# A nanobody against the helices of ribosomal protein uL29

An aspartate on a helix of the large ribosomal subunit protein uL29, from Candidatus Uhrbacteria, gave this site its character. In the starting design, a nanobody curled its CDR2 loop around that acidic side chain.

Target sequence: MDANTLRTKSREILAQDLKEAQARLKELRFKLSSNQLKDVRELRELKRGIARINTILAQTSKDEAGTSV

Starting nanobody: QVQLVETGGGLVQAGGSLRLSCATSGFLSSAASVGWYRQAPGKERELVASIYGISLIIYADSVKGRFTISRDNAKNTISLEMNSLKPDDTAVYYCNIRLRSNPGEDNWGQGTQVTVSS

Backbone model:
Amino acid sequence: MDANTLRTKSREILAQDLKEAQARLKELRFKLSSNQLKDVRELRELKRGIARINTILAQTSKDEAGTSV
Amino acid sequence: QVQLVETGGGLVQAGGSLRLSCATSGFLSSAASVGWYRQAPGKERELVASIYGISLIIYADSVKGRFTISRDNAKNTISLEMNSLKPDDTAVYYCNIRLRSNPGEDNWGQGTQVTVSS
């Protein structure tokens, strides 16, 4: 499997991870606002994970722009 | 209907290791998230580890570096490898799955007891 195919798959995987994480974050925020969320640790850790994905995606976009002619 | 069965709990000495397994009824490839939660007597259920989407893994601060979550979609199994166990890890451990088709619904197993003695 060549490097371009690996990069494309990695972006697709991270995009799916981000989609599911953001959907869960929205749900947890709704539960928090309606006083139904008893453990806020998941919310906190999920925010950290989302930030990490966004950093990786931004770095990957930078690397691809750096190799384009 | 998702069915989850946890196994692998038991009594272990502090510093020891356990591996929990969660057998699922075949919906694992359709999961929005999978995870392990725990509840000690008199305390709220808390996150231990979760996988969101394909590869985003989140751990509680208290277990980072000691616990490893994994899943095997072909075997419909979610696992938690627990190393360097401490008495504070004593709890009932629950497997959880949320399906993409019904993302607001938690599906829980029955739980497995983990007891860590000093």

Binding effects described here were calculated, as were the structures, and nothing was measured. Residues are numbered sequentially along each chain, without an antibody numbering scheme.

The aspartate was the target's D17. It hydrogen-bonded to the backbone of binder residues I54, S55 and L56, and to the S55 side chain. Binder Y52 and L56 reached a neighbouring helix, while CDR1 and CDR3 met the target's E20 and R24. The nanobody's framework supplied further polar contacts.

## CDR2 and the CDR3 edge

With Y52K/L56R/R98N installed, the binder was predicted to prove far inferior to the starting design. No reliable bound arrangement emerged. Binder Y52 had rested on target R24 and L46 and hydrogen-bonded to E42, binder L56 had covered target G49 and I53, and binder R98 had leaned on target R24. Putting charges on largely nonpolar surfaces may have been costly, though the replacements could not be judged separately.

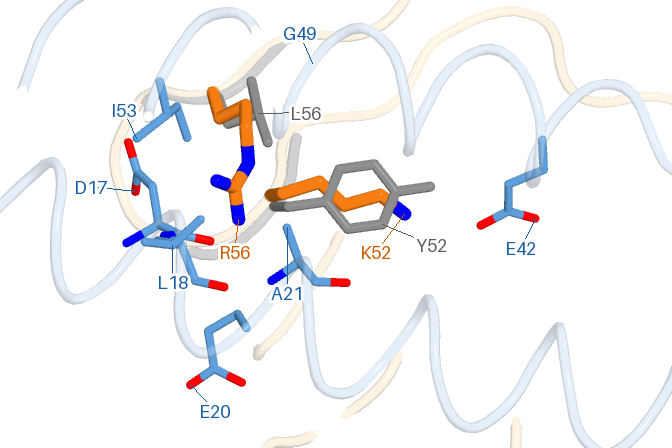
Y52K and L56R overlaid on the earlier pose near target D17, E42, G49 and I53, with old side chains gray, new ones orange and target residues blue. The close-ups each come from a single predicted structure, whose polar contacts are dashed; the text counts only contacts that most of the models share.

The A32Y/L56I/G104K variant was predicted to bind about as well as the start, which remained the best design so far. The new tyrosine in CDR1 lay against target E20, as alanine had, and the lysine in CDR3 reached target E27. Isoleucine kept the hydrophobic contact with target G49 and I53 but lacked the backbone hydrogen bond to D17. Elsewhere, binder Y52 lost its bond to target E42 while binder I57 gained one to target R52, so gains and losses may have cancelled.

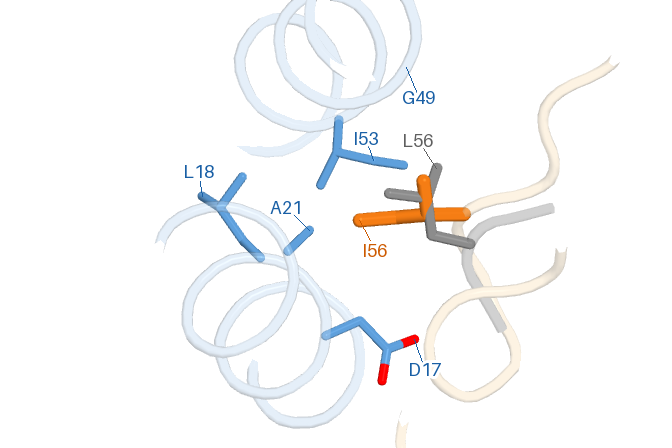
L56I beside target D17, G49 and I53.

According to the prediction, I54K/Y59K/R98E made the binder much worse at holding the target. The model could not place it with confidence. Binder I54 had sat against target I13 and Q16, a contact that lysine might serve poorly, whereas binder Y59 had only grazed target E45. Glutamate at binder position 98 might have been expected to attract target R24, but any such benefit failed to rescue the combination.

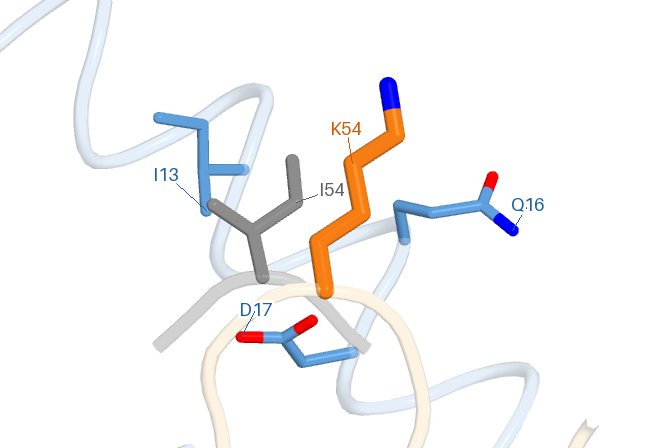
I54K beside target I13, Q16 and D17.

With G104N/D106N installed, the binder was expected to prove equivalent, and neither replacement was kept. Binder N104 settled against target E27, which glycine had hardly reached. Binder N106 brushed target K31, where aspartate had made no lasting contact. These positions seemed peripheral enough to accept a neutral amide with little consequence.

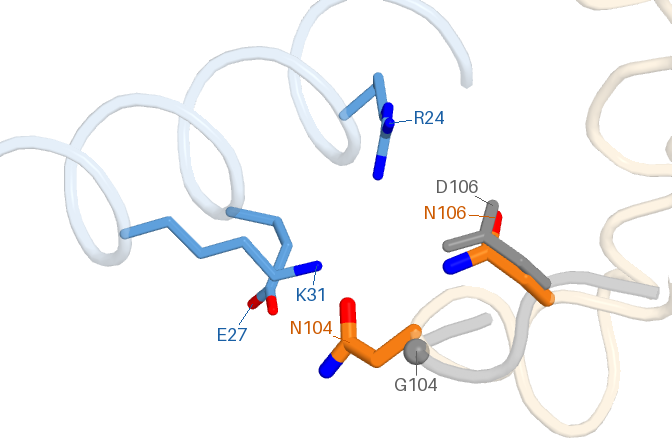
G104N and D106N near target R24, E27 and K31.

The I54R/P103G variant was predicted to bind the target worse. Binder R54 retained the contact with target I13 and the backbone bond to D17, but no longer touched Q16. Glycine at binder position 103 gave up proline's faint contact with target E27. A long charged chain beside a hydrophobic residue, or a floppier CDR3, could have accounted for the decline.

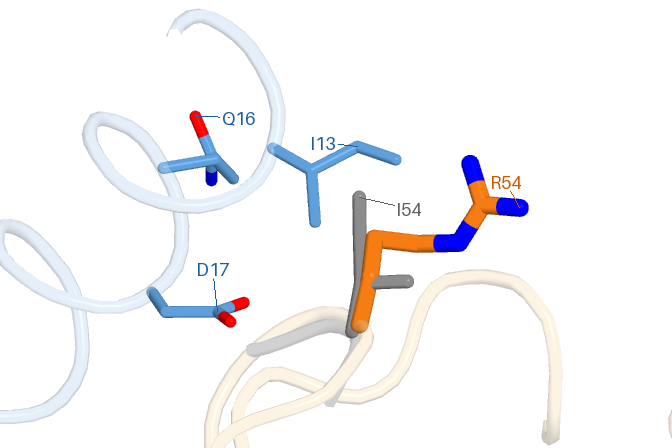
I54R beside target I13, Q16 and D17.

## The surface between the helices

According to the prediction, Y52D/G104R left the binder much worse at holding the target. It had no dependable pose. Aspartate removed the ring that had spanned target R24 and L46, and would have put a negative charge near target E42. That seemed the likelier culprit, since binder position 104 had already accepted a positively charged lysine.

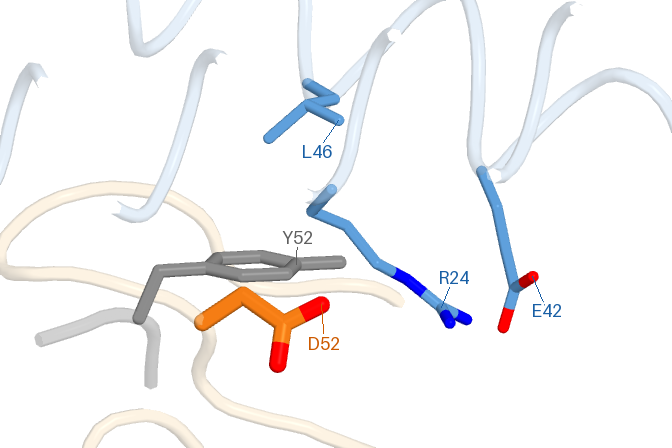
Y52D among target R24, E42 and L46.

With L56S/R98H installed, the binder was predicted to prove far inferior, and no convincing complex formed. Serine was probably too small and polar to replace the binder's leucine over target G49 and I53. Histidine also shortened the side chain that had lain along target R24. Either loss could have mattered.

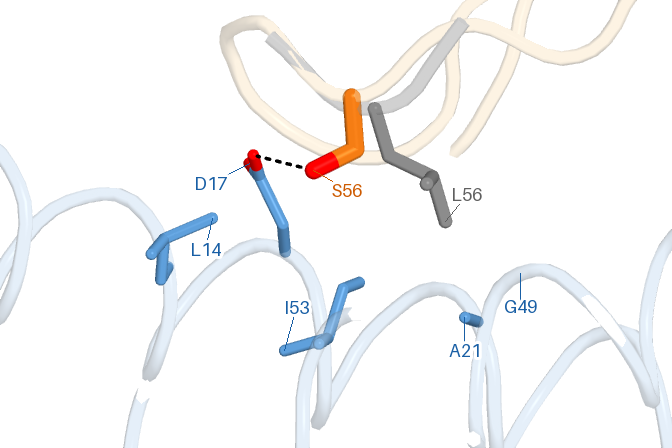
L56S near target D17, A21, G49 and I53.

The Y52F/L56Y/Y59W variant was computed to bind the target worse. Binder F52 touched target E20, A21, R24 and L46, though it had no hydroxyl to offer E42. Binder Y56 preserved leucine's contacts and extended to target M1 and L6, while binder W59 still only skimmed target E45. New contacts also appeared elsewhere, including a hydrogen bond from binder S55 to target K9. This broader footprint did not explain the poorer result.

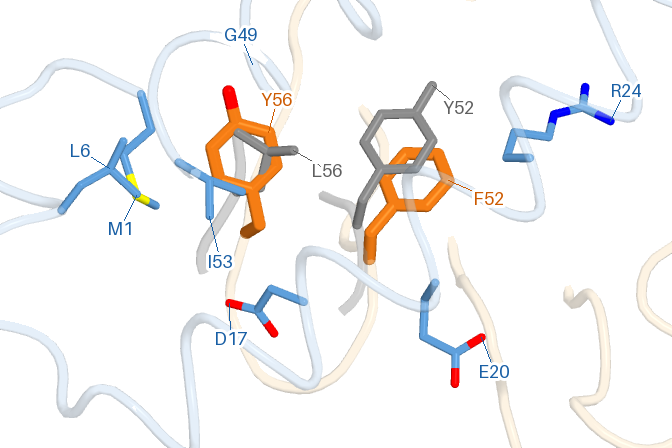
L56Y and Y52F with target M1, L6, D17, R24, G49 and I53.

## Around the target's D17 and E20

According to the prediction, R100A/G104F made the binder much worse at holding the target. Its position on the target became uncertain. Binder R100 had lain against target E20, and alanine removed both its reach and a positive charge suited to that acidic neighbourhood. Phenylalanine also added bulk near target E27, so the blame could not be assigned to one replacement.

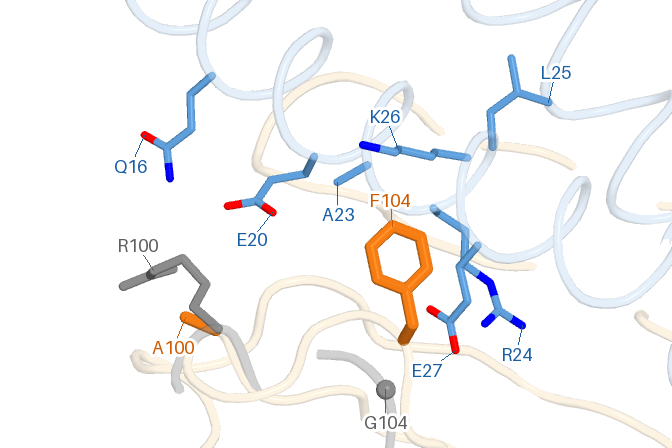
G104F and R100A overlaid on the earlier pose near target E20, R24 and E27.

With A32I/S55T/R98I installed, the binder was expected to prove far inferior. The prediction offered no trustworthy pose. Binder S55 had engaged target D17 through both backbone and hydroxyl, and although threonine kept a hydroxyl, its extra methyl group may have crowded that arrangement. The isoleucines also changed the binder surfaces facing target E20 and R24, leaving the cause open.

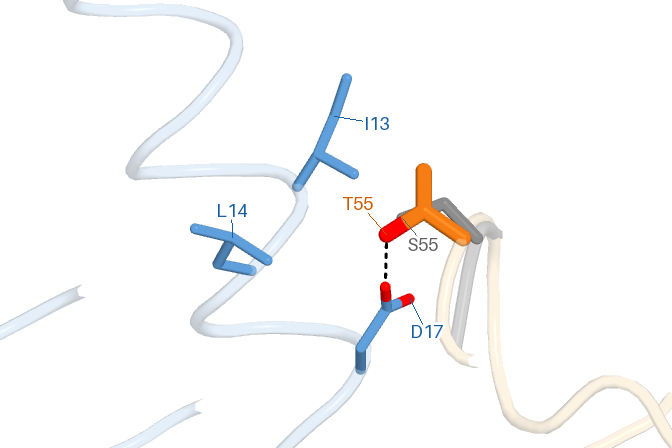
S55T beside target I13, L14 and D17.

The G53A/I54V variant was predicted to bind the target better and became the best design so far. Binder G53 had scarcely met target D17 and E20, whereas alanine nestled against both and against Q16. Binder V54 let go of target Q16 but kept I13 and the backbone bond to D17. Binder Y52 gained contact with target E20 and lost its hydrogen bond to E42. Adding a methyl group at one position while trimming its neighbour plausibly seated the loop more snugly.

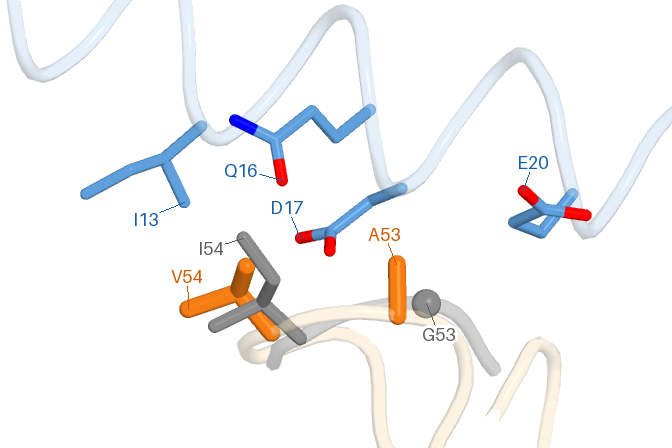
I54V and G53A against target I13, Q16, D17 and E20.

According to the prediction, adding S55A/I58V made that new design much worse at holding the target. Binder A55 retained the backbone bond to target D17 but lost the side-chain bond. Binder V58 still touched target E45 but fell short of L46, which isoleucine had reached in the best design so far. Binder Y52 regained its bond to target E42 and left E20. The missing hydroxyl and the reduced hydrophobic contact were both credible causes.

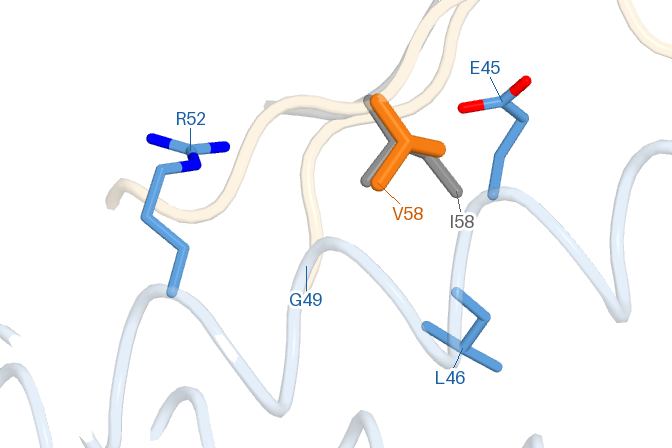
I58V near target E45, L46, G49 and R52.

With V54S/S55V installed, the binder was predicted to prove far inferior, with no well-defined placement. The exchange put a polar binder side chain beside target I13 and a nonpolar one beside target D17. This reversed the earlier chemical match, probably to the cost of both contacts.

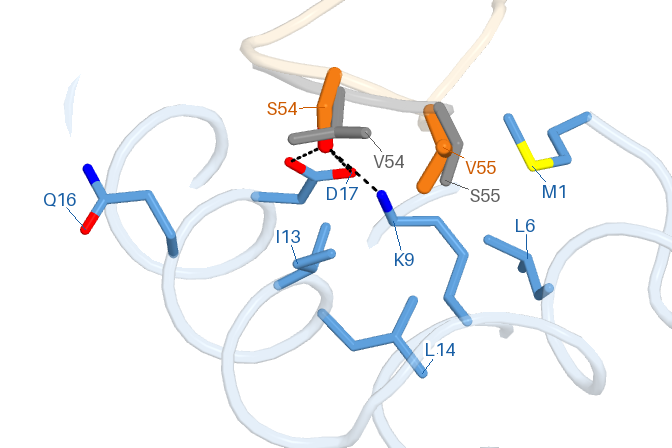
V54S and S55V near target I13, Q16 and D17.

The A32S/Y52F/G104D variant was predicted to bind the target better, and it took over as the best design so far, carrying G53A/I54V with it. Binder S32 added a hydrogen bond to target E20. Binder F52 stayed on target A21, R24 and L46 while leaving E20, and the hydroxyl it lacked had already stopped bonding to E42. Binder D104 lay against target E27 despite their like charges. The serine's bond was an appealing explanation, but no variant isolated it.

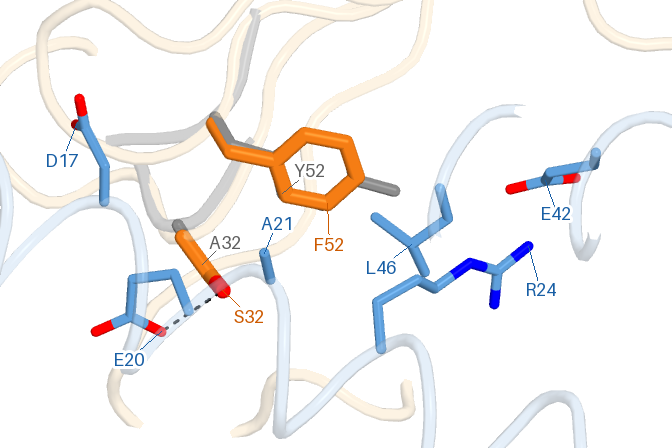
Y52F and A32S with target E20, A21, R24, E42 and L46.

According to the prediction, S32H/A53R made this updated binder much worse at holding the target. No credible pose was found. Histidine displaced the binder serine bonded to target E20, and arginine replaced the alanine tucked against target Q16, D17 and E20. Binder position 32 had accepted tyrosine earlier, so crowding at position 53 seemed more likely, even with acidic partners nearby.

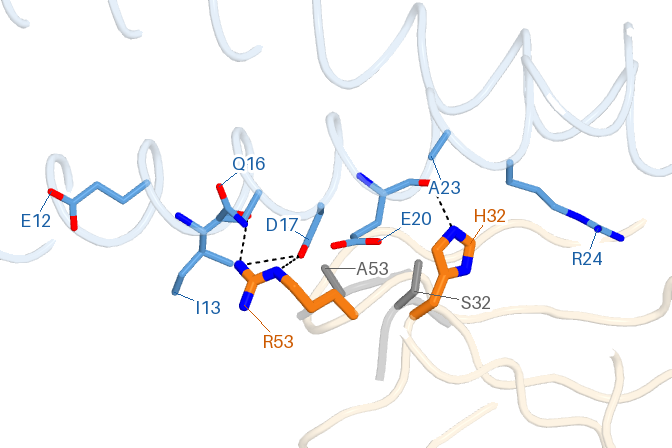
A53R and S32H near target Q16, D17 and E20.

## Along the helix from E42 to I53

With L56K/I57L/D104Y installed, the binder was expected to prove far inferior, and the model did not settle on a complex. Lysine brought a charge to the patch at target G49 and I53, as arginine had earlier. Binder I57 had bonded to target R52 through its backbone, which leucine could in principle also do. Tyrosine added a large ring near target E27, another possible contributor.

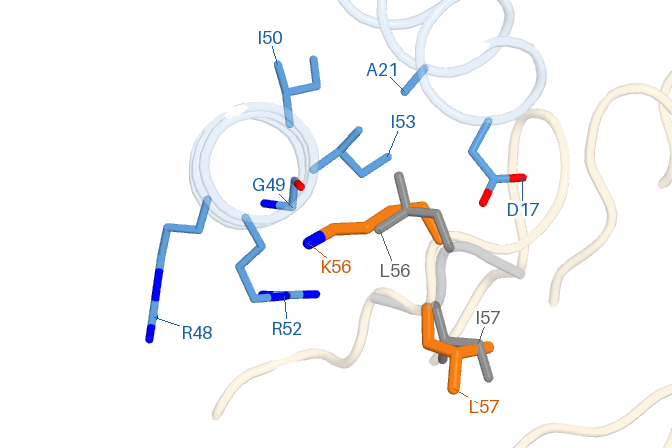
L56K and I57L overlaid on the earlier pose near target D17, G49, R52 and I53.

The S55Y/L56P/I57G variant was predicted to bind the target far worse. It could not be positioned reliably. Tyrosine replaced the binder's compact serine at target D17, and proline had no backbone NH to donate to that aspartate. Glycine may also have loosened the binder strand running past target R52.

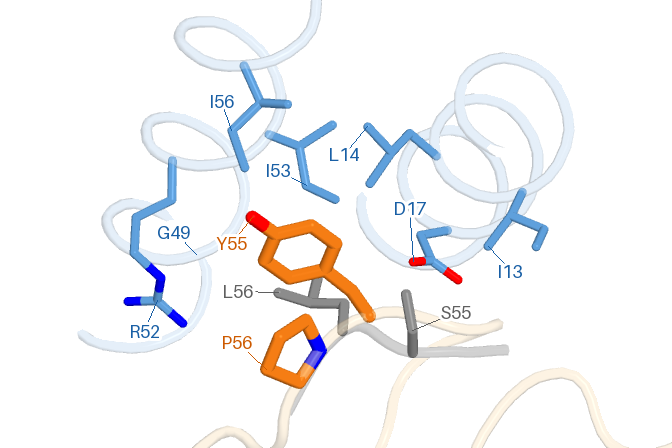
L56P and S55Y overlaid on the earlier pose near target I13, D17, G49 and I53.

According to the prediction, F52R/I58W made the binder much worse at holding the target. The pose shifted. Binder R52 formed a salt bridge with target E42 and still touched L46, but it left A21 and brought its positive charge close to target R24. Binder W58 met target E45 and lost L46. Binder R98 found salt bridges with target D39 and E42, while binder S32 and Y37 lost their hydrogen bonds to target E20 and E42. The new charge pairs apparently did not compensate for the disturbed fit.

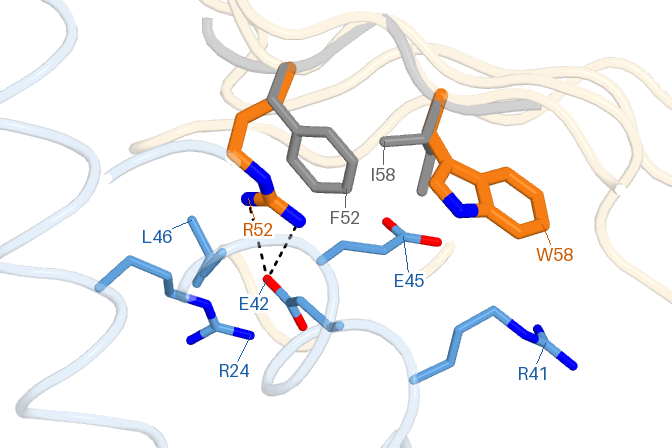
F52R and I58W near target R24, E42, E45 and L46, with the old binder overlaid on the new pose.

## What the uL29 surface favored

The best design overall carried A32S/Y52F/G53A/I54V/G104D. It had a confidently modelled interface and was predicted to bind better than the start.

Final nanobody: QVQLVETGGGLVQAGGSLRLSCATSGFLSSASSVGWYRQAPGKERELVASIFAVSLIIYADSVKGRFTISRDNAKNTISLEMNSLKPDDTAVYYCNIRLRSNPDEDNWGQGTQVTVSS

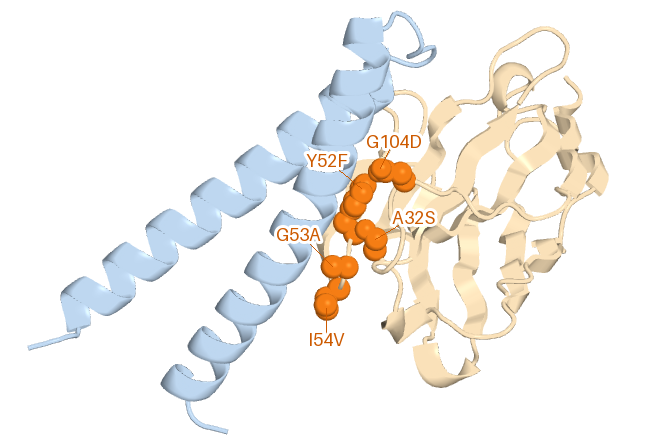
The final complex, with the target pale blue, the binder pale orange and side chains that differ from the start as orange spheres.

The predictions favored a compact CDR2 around target D17: alanine at binder position 53, a modest hydrophobic side chain at 54 for target I13, and serine at 55. Between the helices they favored an uncharged aromatic ring at binder position 52, leucine or isoleucine at 56 over target G49 and I53, and isoleucine at 58 against target L46.

Serine at binder position 32 suited target E20, while position 104 accepted lysine, asparagine or aspartate. The framework contacts were never varied, including binder Y37 with target E42 and the salt bridges of binder D61 and K64 with target R44, R48 and E45.

Because replacements always came in groups, the cautions rest on patterns. Every variant that altered binder S55, R98 or R100, or placed a charge at positions 52, 53, 54 or 56, was predicted to bind worse. The predictions favored keeping that serine and those arginines, keeping charges out of the CDR2 core, and choosing a close fit over extra bulk.